The target is an inorganic pyrophosphatase from Frankiaceae, an enzyme that splits pyrophosphate into phosphate.

Target sequence, possibly one domain of the protein: MSDTFRARLFGNLDELTTTSRLVVDRPAGSRHPRVPQAVYPVDYGYLEGTVAADGAGVDVFRGSAVGAGVVGFFVTANPGKRDVEVKVLIDCTADEIERVRRLLDDLLGIGGLLVRRNLETATGSDGPTAGEKLGAQTWQQRGR

The binder is a 112-residue nanobody, starting from: EVQLVESGGGLVQAGGSLRLSCVASGITLENNLTAWYRQPPGNERDWVATILRDKTFSADSVKGRFTVSRDNAKNTLYLQMNSLEPEDTATYYCWDNDYNIWGQGTLVTVSS

Predicted complex (target, then binder):
């Protein structure tokens, strides 16, 4: 099933996030250095000792739902920086995820895609029953 | 080649108005985060106003007096400056966040 491949990705993100120290360099309430109207709604930083595509550590947004763990990630593309990045969401509530989406899209103008961890739970995909239609198991796209 | 070119600066009396223009080439401004900054003589560059799509933001010091706007057909960013004060004297720069580029600047001098 496609869920095994997806589950492996999130399991690997769990391992990365639990075995690496989070260095917060943009605390909740702080301003973006070049876009002062953009205020970080949650802690933002990176996983120390990890390497993302740009050679720096893997980016993380950390919310207030302590113990929730990895709940999703954003994939972003920035033509000006000429990069594509993954920004991992840990301990974020649904409201915090939406606030991060608004930061990236409405305040910073960065295109992106949200991938939520628990799509199957949200779609009721405990397994098909005879005659029951499964909900859509699709990417959830916001801001466009 | 990506380029931003400001114009419209000059000498104006306090209380007067000016409109600055920033013409972009090599990029399309419509969906980019773009902004005006200013550098007063002998001082650091200060944020003035930002536009992203249909949203605008302004520094507290210019709210109600300055309006940022964009004409997509002309690929041009504007700064309408009203009720000018001597403290508004600065070189004004256009900036595009998506490409992290600056224009050359246009000087505004407000005389008392």
């Amino acid at each position: 099933m496609s869920d095994t491949f997806r589950a492996r990705l999130f399991g690997n993100l769990d391992e990365l996030t639990t075995t690496s120290r989070l260095v917060v360099d943009r605390p909740a309430g702080s301003r973006h250095p070049r876009v002062p109207q953009a205020v970080y709604p949650v802690d933002y930083g990176y996983l120390e000792g990890t390497v993302a595509a740009d050679g720096a550590g893997v980016d993380v947004f950390r919310g207030s739902a302590v113990g929730a763990g990895v709940v999703g990630f954003f994939v972003t593309a920035n033509p000006g920086k000429r990069d594509v990045e993954v920004k991992v969401l840990i301990d974020c509530t649904a409201d915090e995820i939406e606030r991060v989406r608004r930061l990236l899209d409405d305040l910073l103008g960065i295109g992106g895609l949200l991938v939520r961890r628990n799509l199957e739970t949200a779609t009721g995909s405990d397994g098909p029953t005879a005659g029951e239609k499964l909900g859509a198991q699709t990417w959830q796209q916001r801001g466009r | 080649e990506v380029q931003l070119v400001e114009s419209g600066g000059g000498l104006v009396q306090a209380g007067g108005s000016l409109r600055l223009s920033c013409v972009a080439s090599g990029i399309t401004l419509e969906n980019n985060l773009t902004a005006w900054y200013r550098q007063p003589p002998g001082n650091e560059r200060d944020w003035v106003a930002t536009i992203l799509r249909d949203k605008t933001f302004s520094a507290d010091s210019v709210k109600g007096r300055f309006t940022v706007s964009r004409d997509n057909a002309k690929n041009t960013l504007y700064l309408q400056m009203n009720s000018l004060e001597p403290e508004d004297t600065a070189t004004y720069y256009c900036w595009d966040n998506d490409y992290n580029i600056w224009g050359q600047g246009t000087l505004v001098t407000v005389s008392s």

The target site comprises a loop from His32 to Gln37, a strand and loop from Ala77 to Lys81, and a helical stretch from Asp105 to Leu108 followed by Gly109 and Ile110. Numbering is sequential along each chain, without an antibody scheme. All structures and binding effects here come from computation, and none is an experimental finding. Each design is made from, and compared with, the best so far, called the parent. The starting nanobody has no reliably modelled position on the target.

What do p.Leu33Ile in CDR1 and p.Lys55Asn in CDR2 together do to the interaction with the target?

Prediction: They loosen it. One replacement moves a side-chain branch closer to the backbone, and the other removes a positive charge. Neither nanobody docks convincingly, so contacts cannot explain the loss or assign it to either replacement. The starting sequence remains the parent.

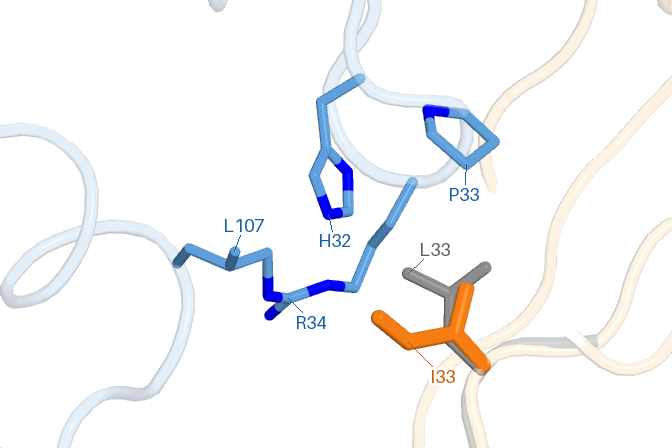
p.Leu33Ile near target His32, Pro33, Arg34 and Leu107, with the old binder laid onto the new pose; the old side chain is gray, the new one orange and target residues blue. These views use one predicted model apiece and draw its polar contacts as dashes; the text counts only contacts that most of the models share.

True or false: p.Asp98Met in CDR3 would impair recognition of the target.

Prediction: False; recognition would improve. The nanobody now docks in a credible position, with Met98 against target Asn78 and Pro79. A flexible, nonpolar side chain probably suits the proline ring better than aspartate, whose charge is costly to bury. This design becomes the parent.

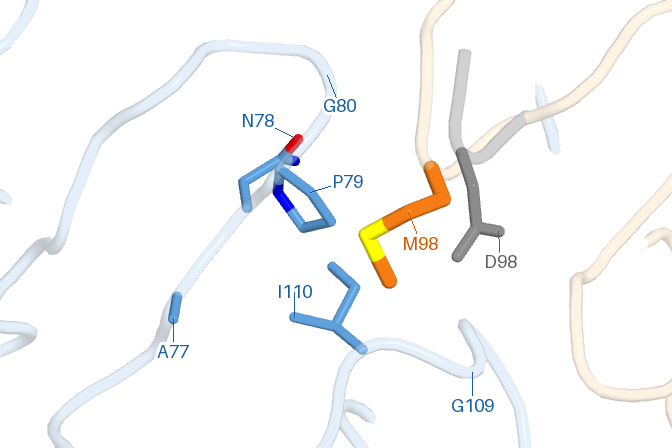
p.Asp98Met with target Ala77 to Gly80, Gly109 and Ile110.

Following p.Leu33Ser in CDR1, how does the binder compare with its parent?

Prediction: It binds far worse. The parent's Leu33 rests against target Val35 and Leu108, whereas the serine variant has no dependable placement. Small, polar serine presumably cannot fill the space between these hydrophobic side chains. Leu33 stays.

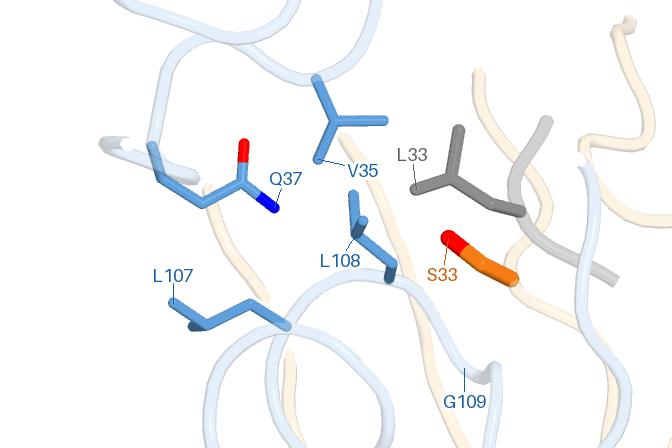
p.Leu33Ser with target Val35, Gln37, Leu107 and Leu108.

What is p.Leu33Phe likely to do to binding?

Prediction: Likely diminish it greatly. Again, leucine's fit against target Val35 and Leu108 gives way to uncertain docking. Phenylalanine is hydrophobic but larger and flatter, so the serine and phenylalanine results together suggest that size and shape matter alongside nonpolar character. The parent is unchanged.

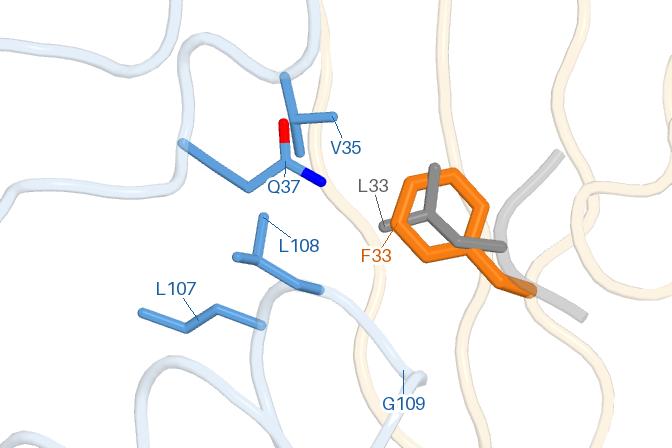
p.Leu33Phe with target Val35, Gln37, Leu107 and Leu108.

Say we engineer p.Phe57Tyr into CDR2 and p.Asn100Asp into CDR3. Gain, loss or no real change in binding?

Prediction: Gain. Tyr57 lies against target Gln37, just as phenylalanine does. Asn100 only grazes target Arg34, but negatively charged Asp100 forms a salt bridge with it. That pairing is a plausible source of the gain, although this design cannot separate the replacements. Both are carried forward.

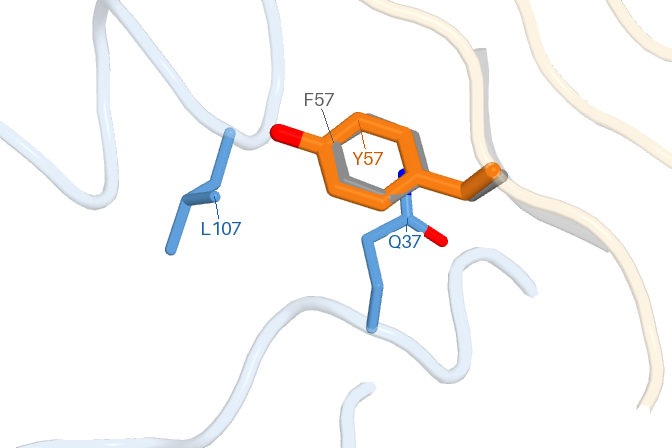
p.Phe57Tyr with target Gln37 and Leu107.

What does p.Asn32His in CDR1 do to the interaction with the target?

Prediction: It tightens the interaction. Neither asparagine nor histidine keeps a consistent hold on the target, so the contacts leave this gain unexplained. An influence on the shape of CDR1, next to Leu33, is conceivable. His32 joins the parent.

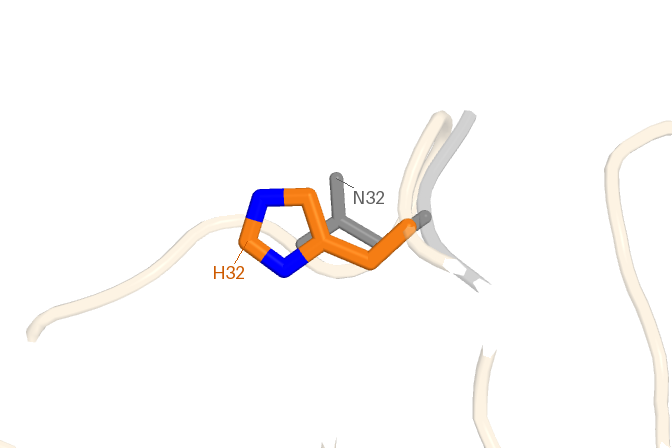
p.Asn32His, with no target residue near enough to be drawn.

True or false: p.Asp100Ser in CDR3 would impair recognition of the target.

Prediction: True, recognition would be impaired. The salt bridge to target Arg34 disappears, and the shorter, neutral serine finds no lasting partner. Because only this position changes, the result supports a real contribution from the negative charge. Asp100 is retained.

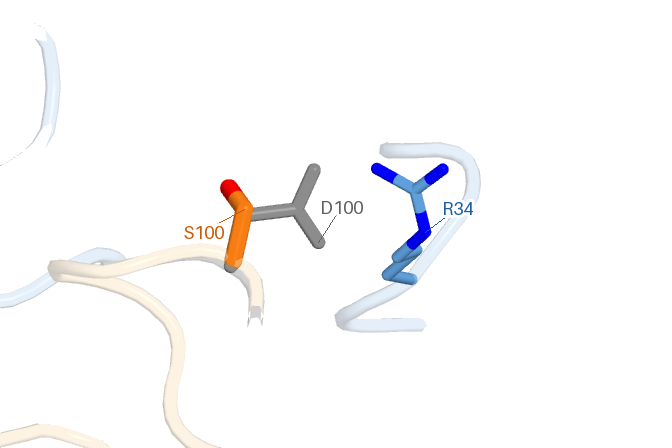
p.Asp100Ser with target Arg34.

Following p.Tyr99Trp in CDR3, how does the binder compare with its parent?

Prediction: It binds comparably. Tyr99 leans on target Gly80, while the larger tryptophan leans on Pro79. Next door, binder Met98 gains a backbone-to-backbone hydrogen bond with Gly80 but loses its packing against Asn78. These shifts may cancel out, and either aromatic ring seems acceptable along this loop. The parent keeps Tyr99.

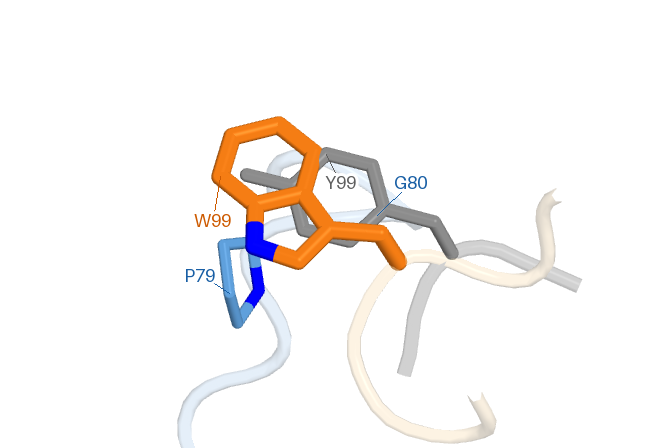
p.Tyr99Trp with target Pro79 and Gly80.

What is p.Tyr57Gly in CDR2 likely to do to binding?

Prediction: Likely diminish it. Tyrosine offers target Gln37 a broad ring to rest against, as phenylalanine does, but glycine has no side chain and scarcely reaches it. Lost surface contact is the probable cause, perhaps compounded by a more flexible backbone. Tyr57 stays.

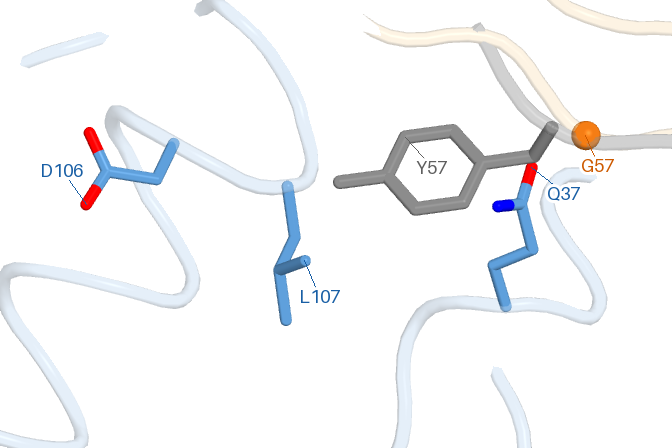
p.Tyr57Gly with target Gln37, Asp106 and Leu107.

Say we engineer p.Trp95Met into CDR3. Gain, loss or no real change in binding?

Prediction: A large loss. Trp95 spans target Arg34 and Val35, while methionine keeps only the contact with Arg34. Methionine is also nonpolar, but its slender chain apparently cannot stand in for a wide, rigid indole ring. The replacement is dropped.

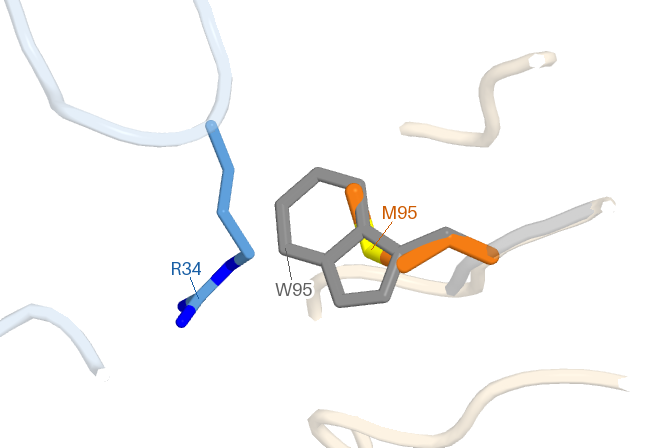
p.Trp95Met near target Arg34, with the old binder laid onto the new pose.

What does p.Met98Asn in CDR3 do to the interaction with the target?

Prediction: It loosens the interaction greatly. Methionine sits snugly against target Asn78 and Pro79, whereas asparagine merely brushes Asn78, Gly80, Lys81 and Gly109. Like the original aspartate, it is short and polar. Since asparagine is neutral, methionine's advantage probably comes from reach and nonpolar packing, beyond simply lacking a charge. Met98 remains.

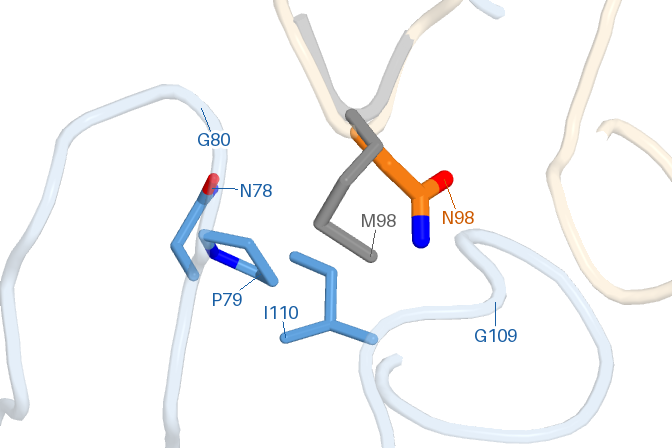
p.Met98Asn with target Asn78, Pro79, Gly80, Gly109 and Ile110.

True or false: p.Trp95Asp in CDR3 would impair recognition of the target.

Prediction: True, and severely. Tryptophan's packing against target Arg34 and Val35 is gone, and the nanobody can no longer be placed with confidence. An acid near arginine might look attractive, but both the methionine and aspartate results suggest that this position needs a large, flat surface. Trp95 is kept.

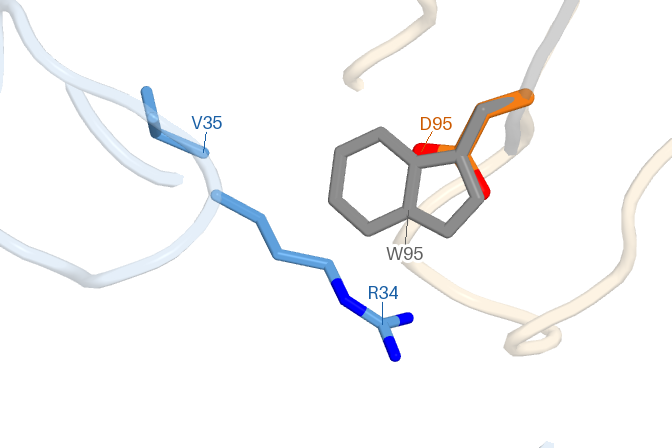
p.Trp95Asp near target Arg34 and Val35, with the variant laid onto the earlier design's pose.

Following p.Asn97Leu in CDR3, how does the binder compare with its parent?

Prediction: It binds better. Asn97 makes a hydrogen bond to the backbone of target Leu108, which leucine gives up to pack against Ile110. Binder Leu52 in CDR2 also gains contact with Leu108. The added hydrophobic burial seems to outweigh the lost hydrogen bond. This design becomes the parent.

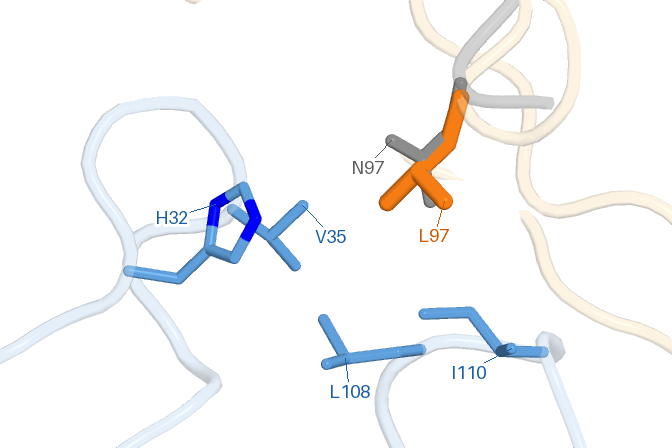
p.Asn97Leu with target His32, Val35, Leu108 and Ile110.

With Leu97 in place, what is p.Met98Asn likely to do to binding?

Prediction: Likely diminish it, though less sharply than before. In this parent, Met98 packs against target Ile110 as well as Asn78 and Pro79. Asn98 exchanges that packing for a backbone-to-backbone hydrogen bond with Gly80, and the binder's framework Tyr37 gains contact with target Arg34. These additions may soften the loss without making up for the nonpolar side chain. Met98 stays.

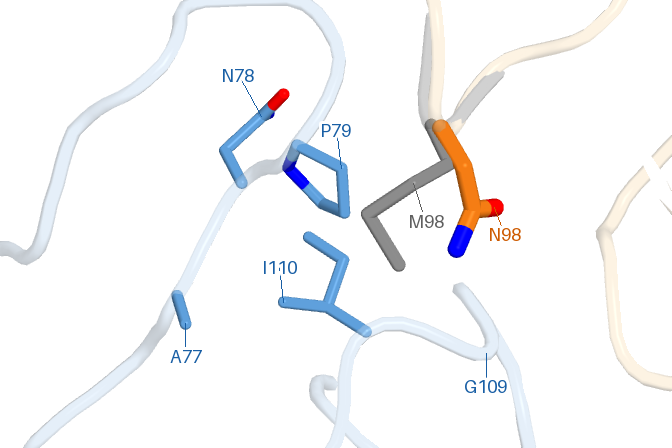
p.Met98Asn with target Ala77, Asn78, Pro79, Gly109 and Ile110.

Say we engineer p.Leu97Pro into CDR3. Gain, loss or no real change in binding?

Prediction: A large loss. Leucine reaches target Ile110, while the proline variant has no trustworthy bound position. Proline is nonpolar but compact, restricts the backbone and lacks an amide hydrogen, so it may distort the loop carrying Trp95, Met98 and Asp100. Leu97 is retained.

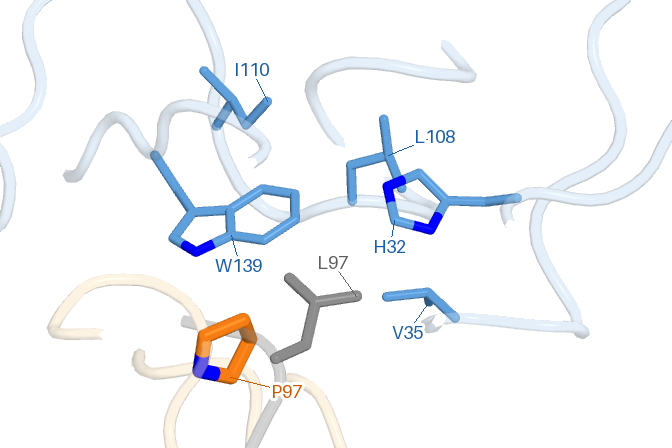
p.Leu97Pro with target His32, Val35, Leu108, Ile110 and Trp139.

The best design overall combines p.Asn32His, p.Phe57Tyr, p.Asn97Leu, p.Asp98Met and p.Asn100Asp. It is predicted to bind far better than the starting nanobody, and its interface is modelled with confidence.

Its sequence is: EVQLVESGGGLVQAGGSLRLSCVASGITLENHLTAWYRQPPGNERDWVATILRDKTYSADSVKGRFTVSRDNAKNTLYLQMNSLEPEDTATYYCWDLMYDIWGQGTLVTVSS

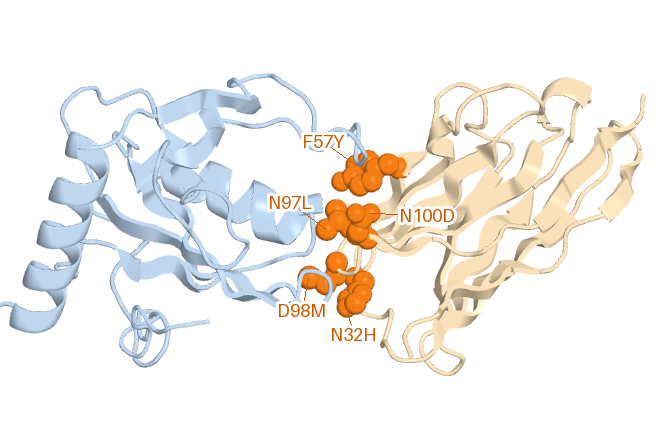
The whole final complex, with the target pale blue, the binder pale orange and side chains that differ from the start shown as orange spheres.

For this target, the predictions favor a well-fitted hydrophobic center. Binder position 33 does best with leucine against target Val35 and Leu108, and position 95 with tryptophan across Arg34 and Val35. Leucine at 97 meets Ile110, and a long nonpolar methionine at 98 covers Asn78, Pro79 and Ile110. Around them, the predictions favor an acid at 100 for Arg34 and an aromatic ring at 57 for Gln37. Position 99 accepts tyrosine or tryptophan beside Pro79 and Gly80, and histidine at 32 helps for reasons the contacts do not reveal.

Other binder residues support the modelled interface, though none is varied here. Leu52 lies along target Asp106 to Gly109, and Arg53 forms salt bridges with Asp105 and Asp106 and a hydrogen bond to the Asp105 backbone. From the framework, Tyr37 hydrogen-bonds to the backbone of target Arg34, Trp102 packs against that arginine, and Trp47 rests on Pro36.

The predictions argue against serine or phenylalanine at 33, smaller side chains at 95, proline at 97, short polar residues at 98, glycine at 57 and loss of the charge at 100. At positions 97 and 98, they favor close nonpolar packing even at the price of a hydrogen bond.